The binder covered a patch of 2-oxo-4-hydroxy-4-carboxy-5-ureidoimidazoline decarboxylase where helices presented leucine, proline and methionine side chains, bordered by charged residues and the exposed backbone of a loop.

Target sequence: MTDQLSVSMGFQVLEGMFDAKPSAMTKETFISVFGSVYEHSAWVAEQAWQAMDHKNSLTDYDQKEHLARLLFDVVEQSTNDTKLALLRAHPDLAGKAALAGEVTQDSSNEQAGAGLDQCSPEELMRFTDYNDRYKSRFGFPFIMAVKGATKEAILSAFEQRVDHSPQEEFKMAMRQVHQIARFRLAEK

Starting 67-residue minibinder: QPLSDAEARRRAEAAFRRYGTWMKEKFGGYNEAIFRQFLRHEGLTEAQIDRFLRSPRFRELLREAEQ

This is the structural model for those sequences.
């Protein structure tokens, strides 16, 4: 059954409980496990821990969907400057850093799963052009949850999204950040 | 089916000449991570790539491209 809040946010409900349950963790272990769910943004997990600990309610968050909602809320309640920093923390798809292995393991795995480590020179030139155009227009990198995507689908999304208004694209980028986080939580 | 070493060198040189201008325009010069990806696409093994990038011939190509 699809949760009404998840449907209203446009996300598929995350089913089940974590293999290693938050209710059995110390704060240090929780941050270690969940601190990278939002790219380079451990503060999200830190604030979520404070909220769960303050409510004395850690067992409620052994379910993946419940923690996903709490993390979403923590991010959405932050300032626009904080949200922009979160967006800017993401690597380019098929970019120099990713090809040099200078991104997180999660980002590396996600890009490899979409075939971005196997681009032809022509494909890489296209991704580079689109990344530059997108960043020039919006001031943050192109963000897409690429699990299950093809290079062609990603390029098509670039073409569609580069023409969005800045406000429309900020909302889309945030939605993709949350989708990435939900894919990462699903693996836990 | 690995390329012979002679063919790997020929393809690597051709790739550098073909794509070097683009790398200079986009990154201000040679970028190793990008060029390694091009060489993988040309069929070179990692060992062949490492040998080419360490070779005196490649250093000469880099010097020529900087002029």
């Amino acid at each position: 059954m699809t949760d009404q809040l998840s449907v209203s946010m446009g996300f598929q409900v995350l089913e089940g409980m974590f293999d290693a349950k938050p209710s059995a963790m110390t704060k240090e272990t929780f941050i270690s496990v969940f601190g990278s769910v939002y790219e380079h943004s451990a503060w999200v997990a830190e604030q979520a821990w404070q909220a769960m600990d303050h409510k004395n309610s850690l067992t409620d968050y052994d379910q993946k969907e419940h923690l996903a909602r709490l993390l979403f809320d923590v991010v959405e309640q932050s300032t626009n400057d904080t949200k922009l920093a979160l967006l800017r923390a993401h690597p380019d798809l098929a970019g120099k850093a990713a090809l040099a292995g200078e991104v997180t393991q999660d980002s590396s795995n996600e890009q490899a799963g979409a075939g971005l480590d196997q681009c032809s020179p022509e494909e890489l030139m296209r991704f580079t052009d689109y990344n530059d155009r997108y960043k020039s227009r919006f001031g943050f990198p192109f963000i897409m949850a690429v699990k299950g995507a093809t290079k062609e689908a990603i390029l098509s999304a670039f073409e569609q999204r580069v023409d969005h208004s800045p406000q429309e694209e900020f909302k889309m980028a945030m939605r993709q950040v949350h989708q990435i986080a939900r894919f990462r939580l699903a693996e836990k | 089916q690995p390329l012979s070493d002679a063919e790997a060198r020929r393809r690597a040189e051709a790739a550098f000449r073909r794509y070097g201008t683009w790398m200079k325009e986009k990154f201000g010069g040679y970028n190793e991570a990008i060029f390694r990806q091009f060489l993988r696409h040309e069929g070179l093994t990692e060992a062949q790539i490492d040998r080419f990038l360490r070779s005196p011939r490649f250093r000469e190509l880099l010097r020529e491209a900087e002029q």

Every gain or loss described here, like every structure, was a computational estimate rather than a measurement. Each trial changed the baseline, meaning the best design so far. Residues numbered up to 67 below are the binder's, and higher numbers are the target's.

## Trial 1: p.Lys26Glu and p.Phe27Leu

In the first helix, Lys26 touched target Thr128 and formed a salt bridge with Asp132, while Phe27 lay against Lys96. Compared with the baseline, the changes were predicted to reduce affinity greatly. No reliable binding position emerged. Glutamate may have repelled Asp132, though the smaller leucine could also have contributed.

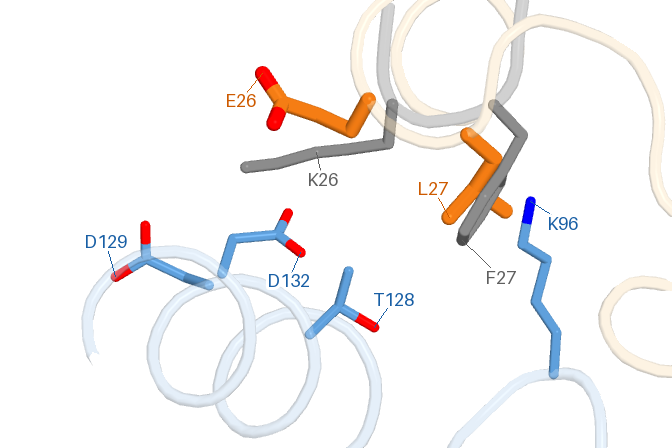
Changes p.Lys26Glu and p.Phe27Leu (old side chains gray, new orange) with target Lys96, Thr128 and Asp132 (blue). These views use one predicted model apiece and draw its polar contacts as dashes; the text counts only contacts that most of the models share.

## Trial 2: p.Ala33Leu and p.Ile34Glu

In the second helix, Ala33 met target Leu99 and Ala100, and Ile34 met Leu124. The binder bearing both changes was predicted to stick far worse than the baseline. Its placement was uncertain, perhaps because burying a charge against leucine is costly.

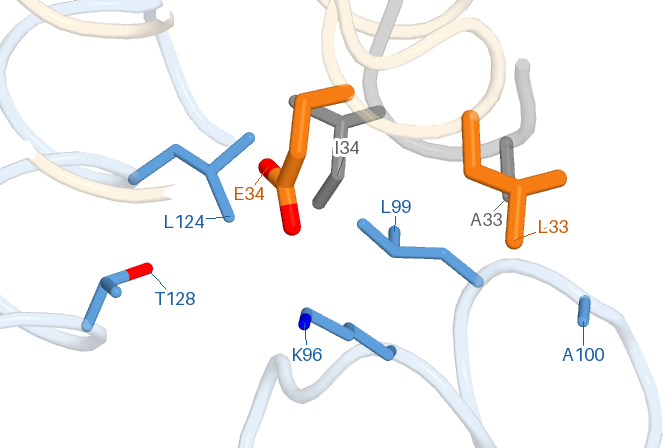
Changes p.Ile34Glu and p.Ala33Leu with target Leu99, Ala100 and Leu124.

## Trial 3: p.Phe27Ile and p.His41Gln

Phe27 contacted target Lys96, and His41 rested against Ser120 and Pro121. This variant's computed binding was much weaker than the baseline's. Its contacts could not be assigned, but both changes removed flat rings that probably fitted those surfaces.

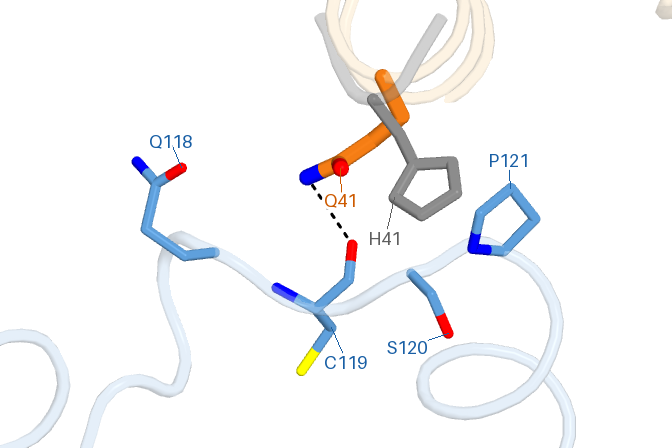
Change p.His41Gln with target Ser120 and Pro121.

## Trial 4: p.Phe27Tyr and p.Phe38Asp

Phe27 adjoined target Lys96, while Phe38 covered Pro121 and Leu124. Judged against the baseline, the pair conferred sharply diminished predicted binding. No dependable complex resulted. Small, charged aspartate seemed poorly suited to that nonpolar surface, although tyrosine's effect was not isolated.

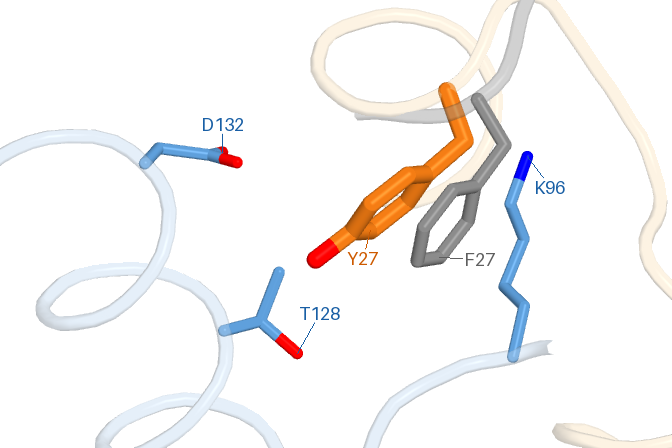
Change p.Phe27Tyr, overlaid on the earlier design's pose, with target Lys96, Thr128 and Asp132.

## Trial 5: p.Gln37Glu and p.Phe38Leu

Gln37 hydrogen-bonded to the backbone of target Asp117 and Cys119, next to Phe38 on Pro121 and Leu124. If tested, the variant was expected to finish far behind the baseline. Its interface was unresolved. Glutamate near Asp117 may have been repelled, and leucine may have covered less surface.

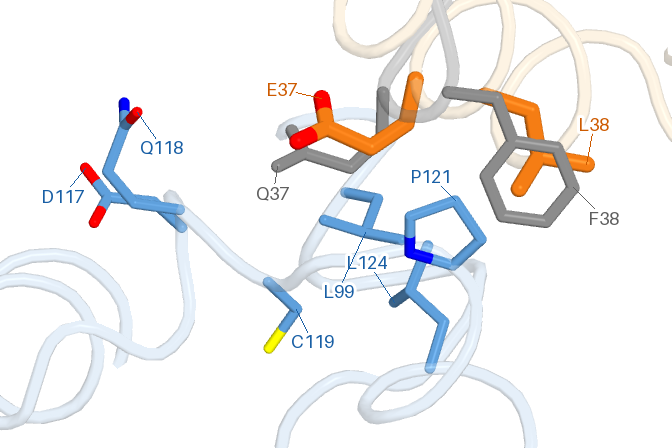
Changes p.Gln37Glu and p.Phe38Leu with target Asp117, Cys119, Pro121 and Leu124.

## Trial 6: p.Tyr19Met and p.His41Val

Tyr19 lay against target Pro121 and Met125 and hydrogen-bonded to Glu122; His41 touched Ser120 and Pro121. Relative to the baseline, the changes were predicted to lower affinity steeply. The binder could not be placed reliably, possibly because two rings flanking Pro121 were gone.

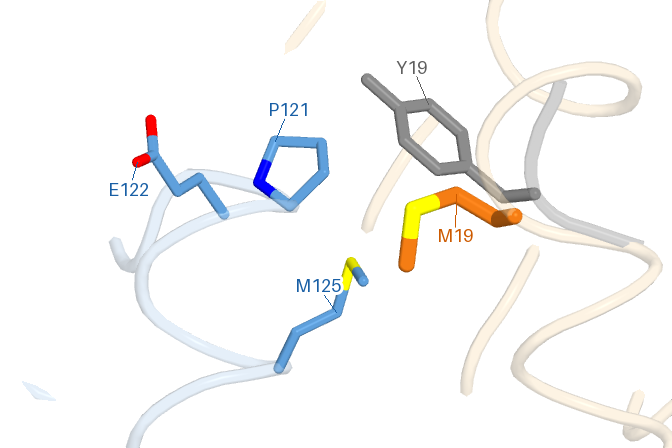
Change p.Tyr19Met with target Pro121, Glu122 and Met125.

## Trial 7: p.Tyr19Phe and p.Ala33Asp

Tyr19 engaged target Pro121, Glu122 and Met125, and Ala33 faced Leu99 and Ala100. The binder carrying this pair was predicted to stick worse than the baseline. Its position remained uncertain. Phenylalanine lacked the hydrogen-bonding hydroxyl, and aspartate brought charge to a nonpolar contact; either could have mattered.

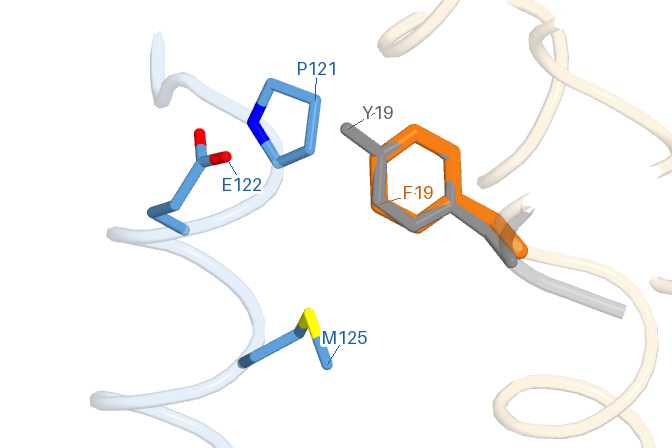
Change p.Tyr19Phe with target Pro121, Glu122 and Met125.

## Trial 8: p.Ala33Trp and p.Gln37Ser

Ala33 sat against target Leu99 and Ala100, while Gln37 reached the backbone of Asp117 and Cys119. Modelled binding for this variant was weaker than the baseline's. No clear arrangement emerged. Tryptophan may have been too bulky, or serine too short to reach the target loop.

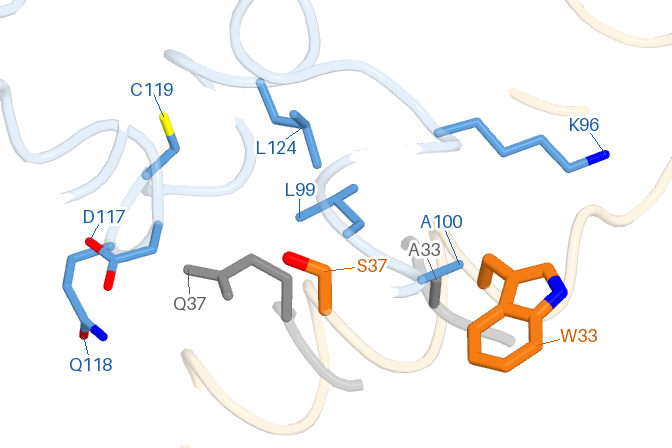
Changes p.Ala33Trp and p.Gln37Ser with target Leu99, Ala100, Asp117 and Cys119.

## Trial 9: p.Lys26Asn and p.Gln37Leu

Lys26 met target Thr128 and Asp132, and Gln37 bonded to the loop backbone. Against the baseline, these changes conferred diminished predicted binding. The new contacts were uncertain. Neutral asparagine could not keep the salt bridge, a plausible cost, and branched leucine may have fitted the loop poorly.

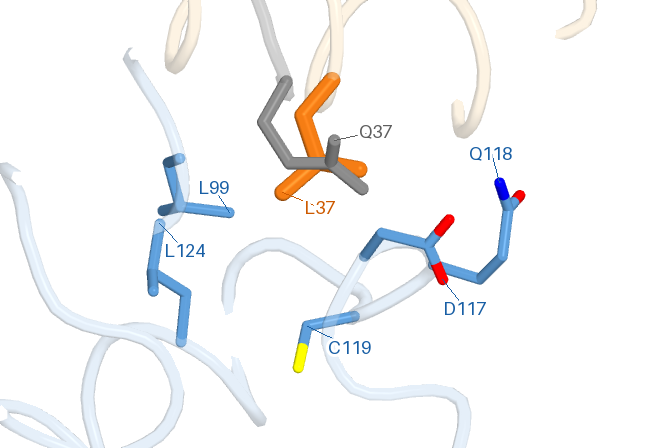
Change p.Gln37Leu with target Asp117, Gln118 and Cys119.

## Trial 10: p.Tyr30Ile and p.Ala65Leu

Neither Tyr30, in a binder loop, nor Ala65, in the fourth helix, touched the target consistently. The variant was expected to come out ahead of the baseline in a binding test, and both changes were kept. Neither new residue made steady contact either, but Gln37 gained a contact with target Leu124 as Ile34 lost one. These contacts did not explain the improvement.

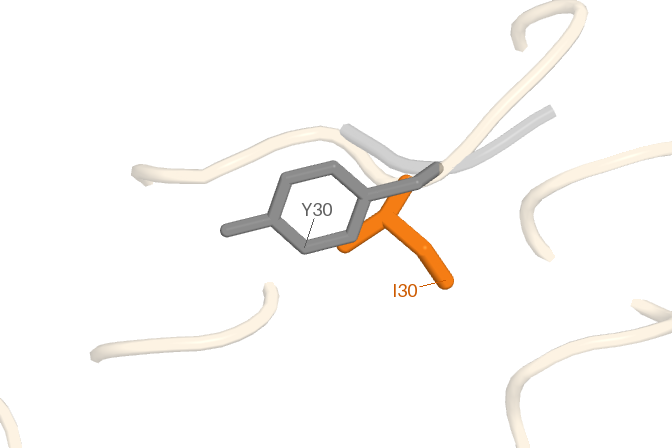
Change p.Tyr30Ile, with no target residue close enough to draw.

## Trial 11: p.Trp22Pro and p.His41Thr

Trp22 leaned on target Met125 and Thr128, and His41 on Ser120 and Pro121. Compared with the new baseline, the pair was predicted to reduce affinity severely. No trustworthy complex formed in the model. Proline probably disturbed the first helix, and both changes removed ring surfaces.

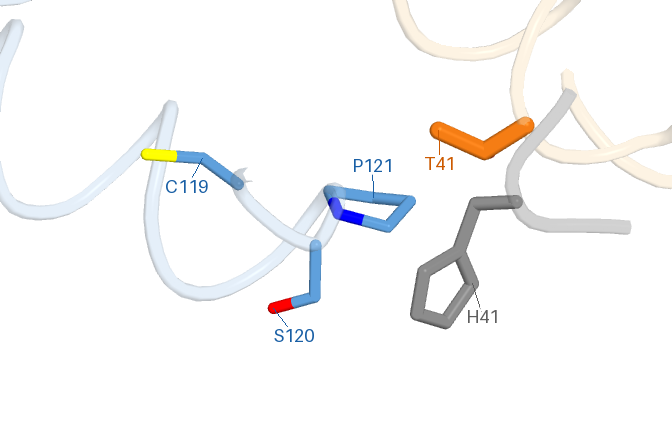
Change p.His41Thr with target Cys119, Ser120 and Pro121.

## Trial 12: p.Ala15Thr and p.Asn31Ile

Ala15, in the first helix, had no steady target contact; Asn31, in the second, touched Lys96. The binder bearing these changes was predicted to stick far better than the baseline, and replaced it.

Neither new side chain contacted the target steadily. Elsewhere, Trp22 gained target Leu124, and Phe27 gained Leu99 and Leu124, while Tyr19 lost its bond to Glu122 and Ala33 left Leu99 and Ala100. The benefit may have been indirect, with aromatic rings settling onto the target's leucines, but neither change could be credited alone.

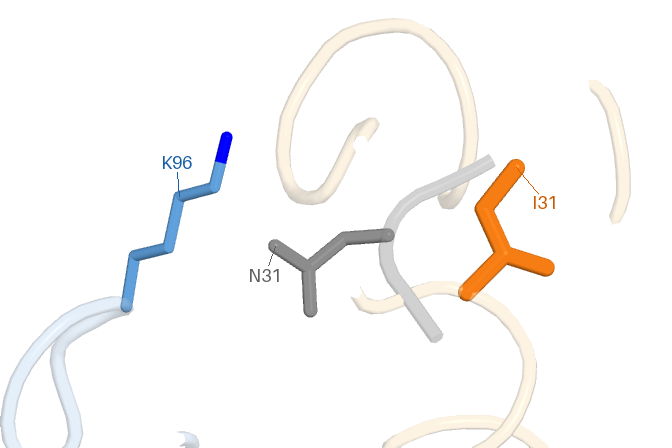
Change p.Asn31Ile with target Lys96.

## Trial 13: p.Ile30His and p.Gln37Met

Ile30 now nestled against target Lys96, Leu99 and Ala100, and Gln37 hydrogen-bonded to the Cys119 backbone. This variant's computed binding was far weaker than the baseline's.

The binder shifted: His30 only grazed target Glu102, and Met37 met Gly101 and Asp117. Arg18 and Tyr19 gained polar interactions with Glu122, and Ala33 reached Glu102, but Phe27 and Gly28 lost Lys96. Replacing isoleucine with the more polar histidine may have loosened a hydrophobic anchor.

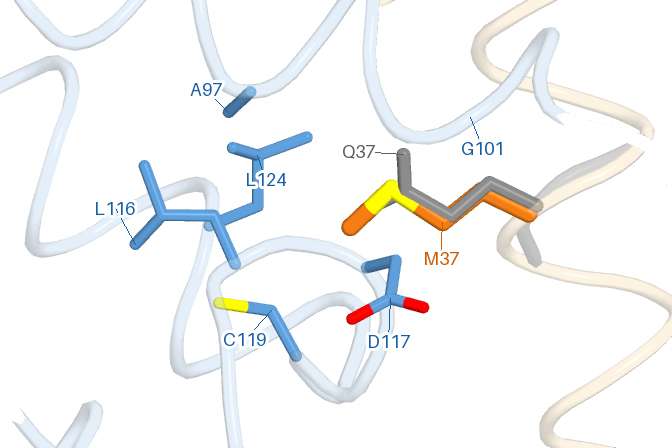
Change p.Gln37Met, with the old binder overlaid on the new pose, near target Gly101, Asp117 and Cys119.

## Trial 14: p.Trp22Phe and p.Gln37Met

Trp22 covered target Leu124, Met125 and Thr128, and Gln37 bonded to the Cys119 backbone. Judged against the baseline, the pair conferred improved predicted binding, and was carried forward.

Phe22 kept the same partners, while Met37 lay along target Gln118 and Cys119. Tyr19 regained its bond to Glu122, and Phe38 added Ser120. Flexible methionine may have replaced a hydrogen bond with close packing. Its presence in trial 13 too suggested that the accompanying change mattered.

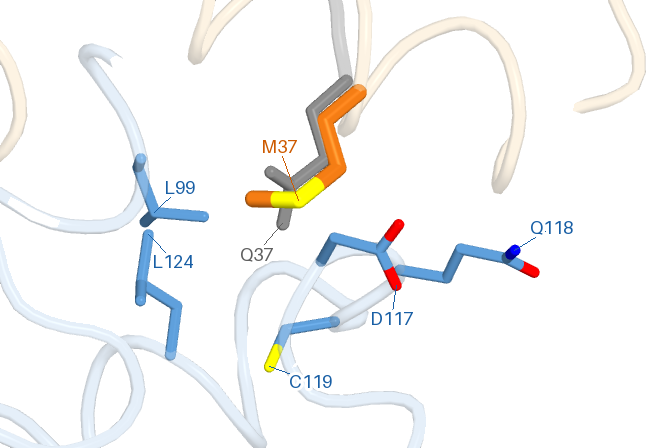
Change p.Gln37Met with target Asp117, Gln118 and Cys119.

## Trial 15: p.Tyr19Trp and p.Gly28Tyr

Tyr19 contacted target Pro121, Glu122 and Met125, while the backbone of loop residue Gly28 hydrogen-bonded to Lys96. If tested, the variant was expected to fall far behind the baseline. Its placement was unresolved. Tryptophan may have crowded its site, or the loop may have needed glycine's flexibility.

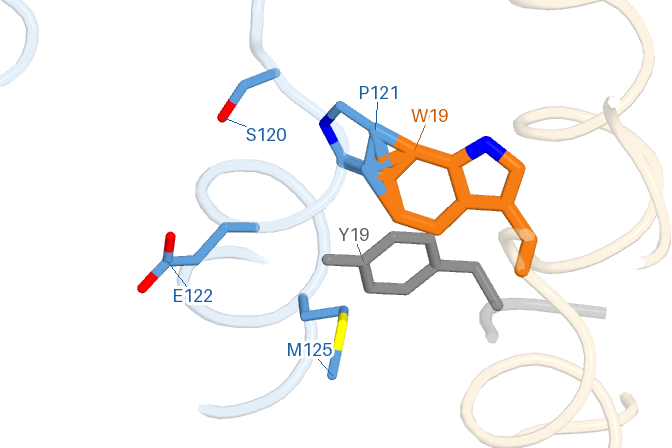
Change p.Tyr19Trp with target Pro121, Glu122 and Met125.

## What the predictions favored

The best design came from trial 14 and was predicted to bind far better than the start. It carried p.Ala15Thr, p.Trp22Phe, p.Tyr30Ile, p.Asn31Ile, p.Gln37Met and p.Ala65Leu.

Final sequence: QPLSDAEARRRAEATFRRYGTFMKEKFGGIIEAIFRMFLRHEGLTEAQIDRFLRSPRFRELLRELEQ

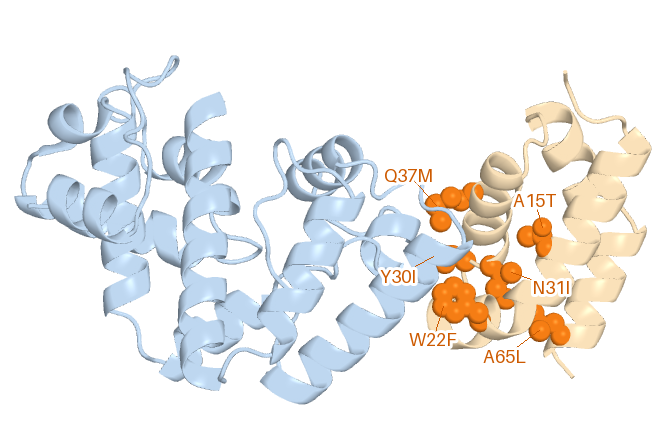
The final complex, with the target pale blue, the binder pale orange and side chains differing from the start as orange spheres.

The predictions favored a hydrophobic center, with aromatic Phe22, Phe27 and Phe38 and aliphatic Ile30 and Ile34 together covering target Leu99, Ala100, Pro121, Leu124 and Met125. The rings of Tyr19 and His41 flanked Pro121, and flexible Met37 followed the target loop. Polar links joined Tyr19 to Glu122, positively charged Lys26 to Asp132, and the Gly28 backbone to Lys96. Positions without steady contacts also appeared to matter.

The predictions disfavored variants with acidic residues at binder positions 26, 33, 34, 37 or 38, proline in the first helix, histidine at 30, tyrosine at 28, or no ring at 19, 27, 38 or 41. Because every change came paired with another, these cautions remained inferences.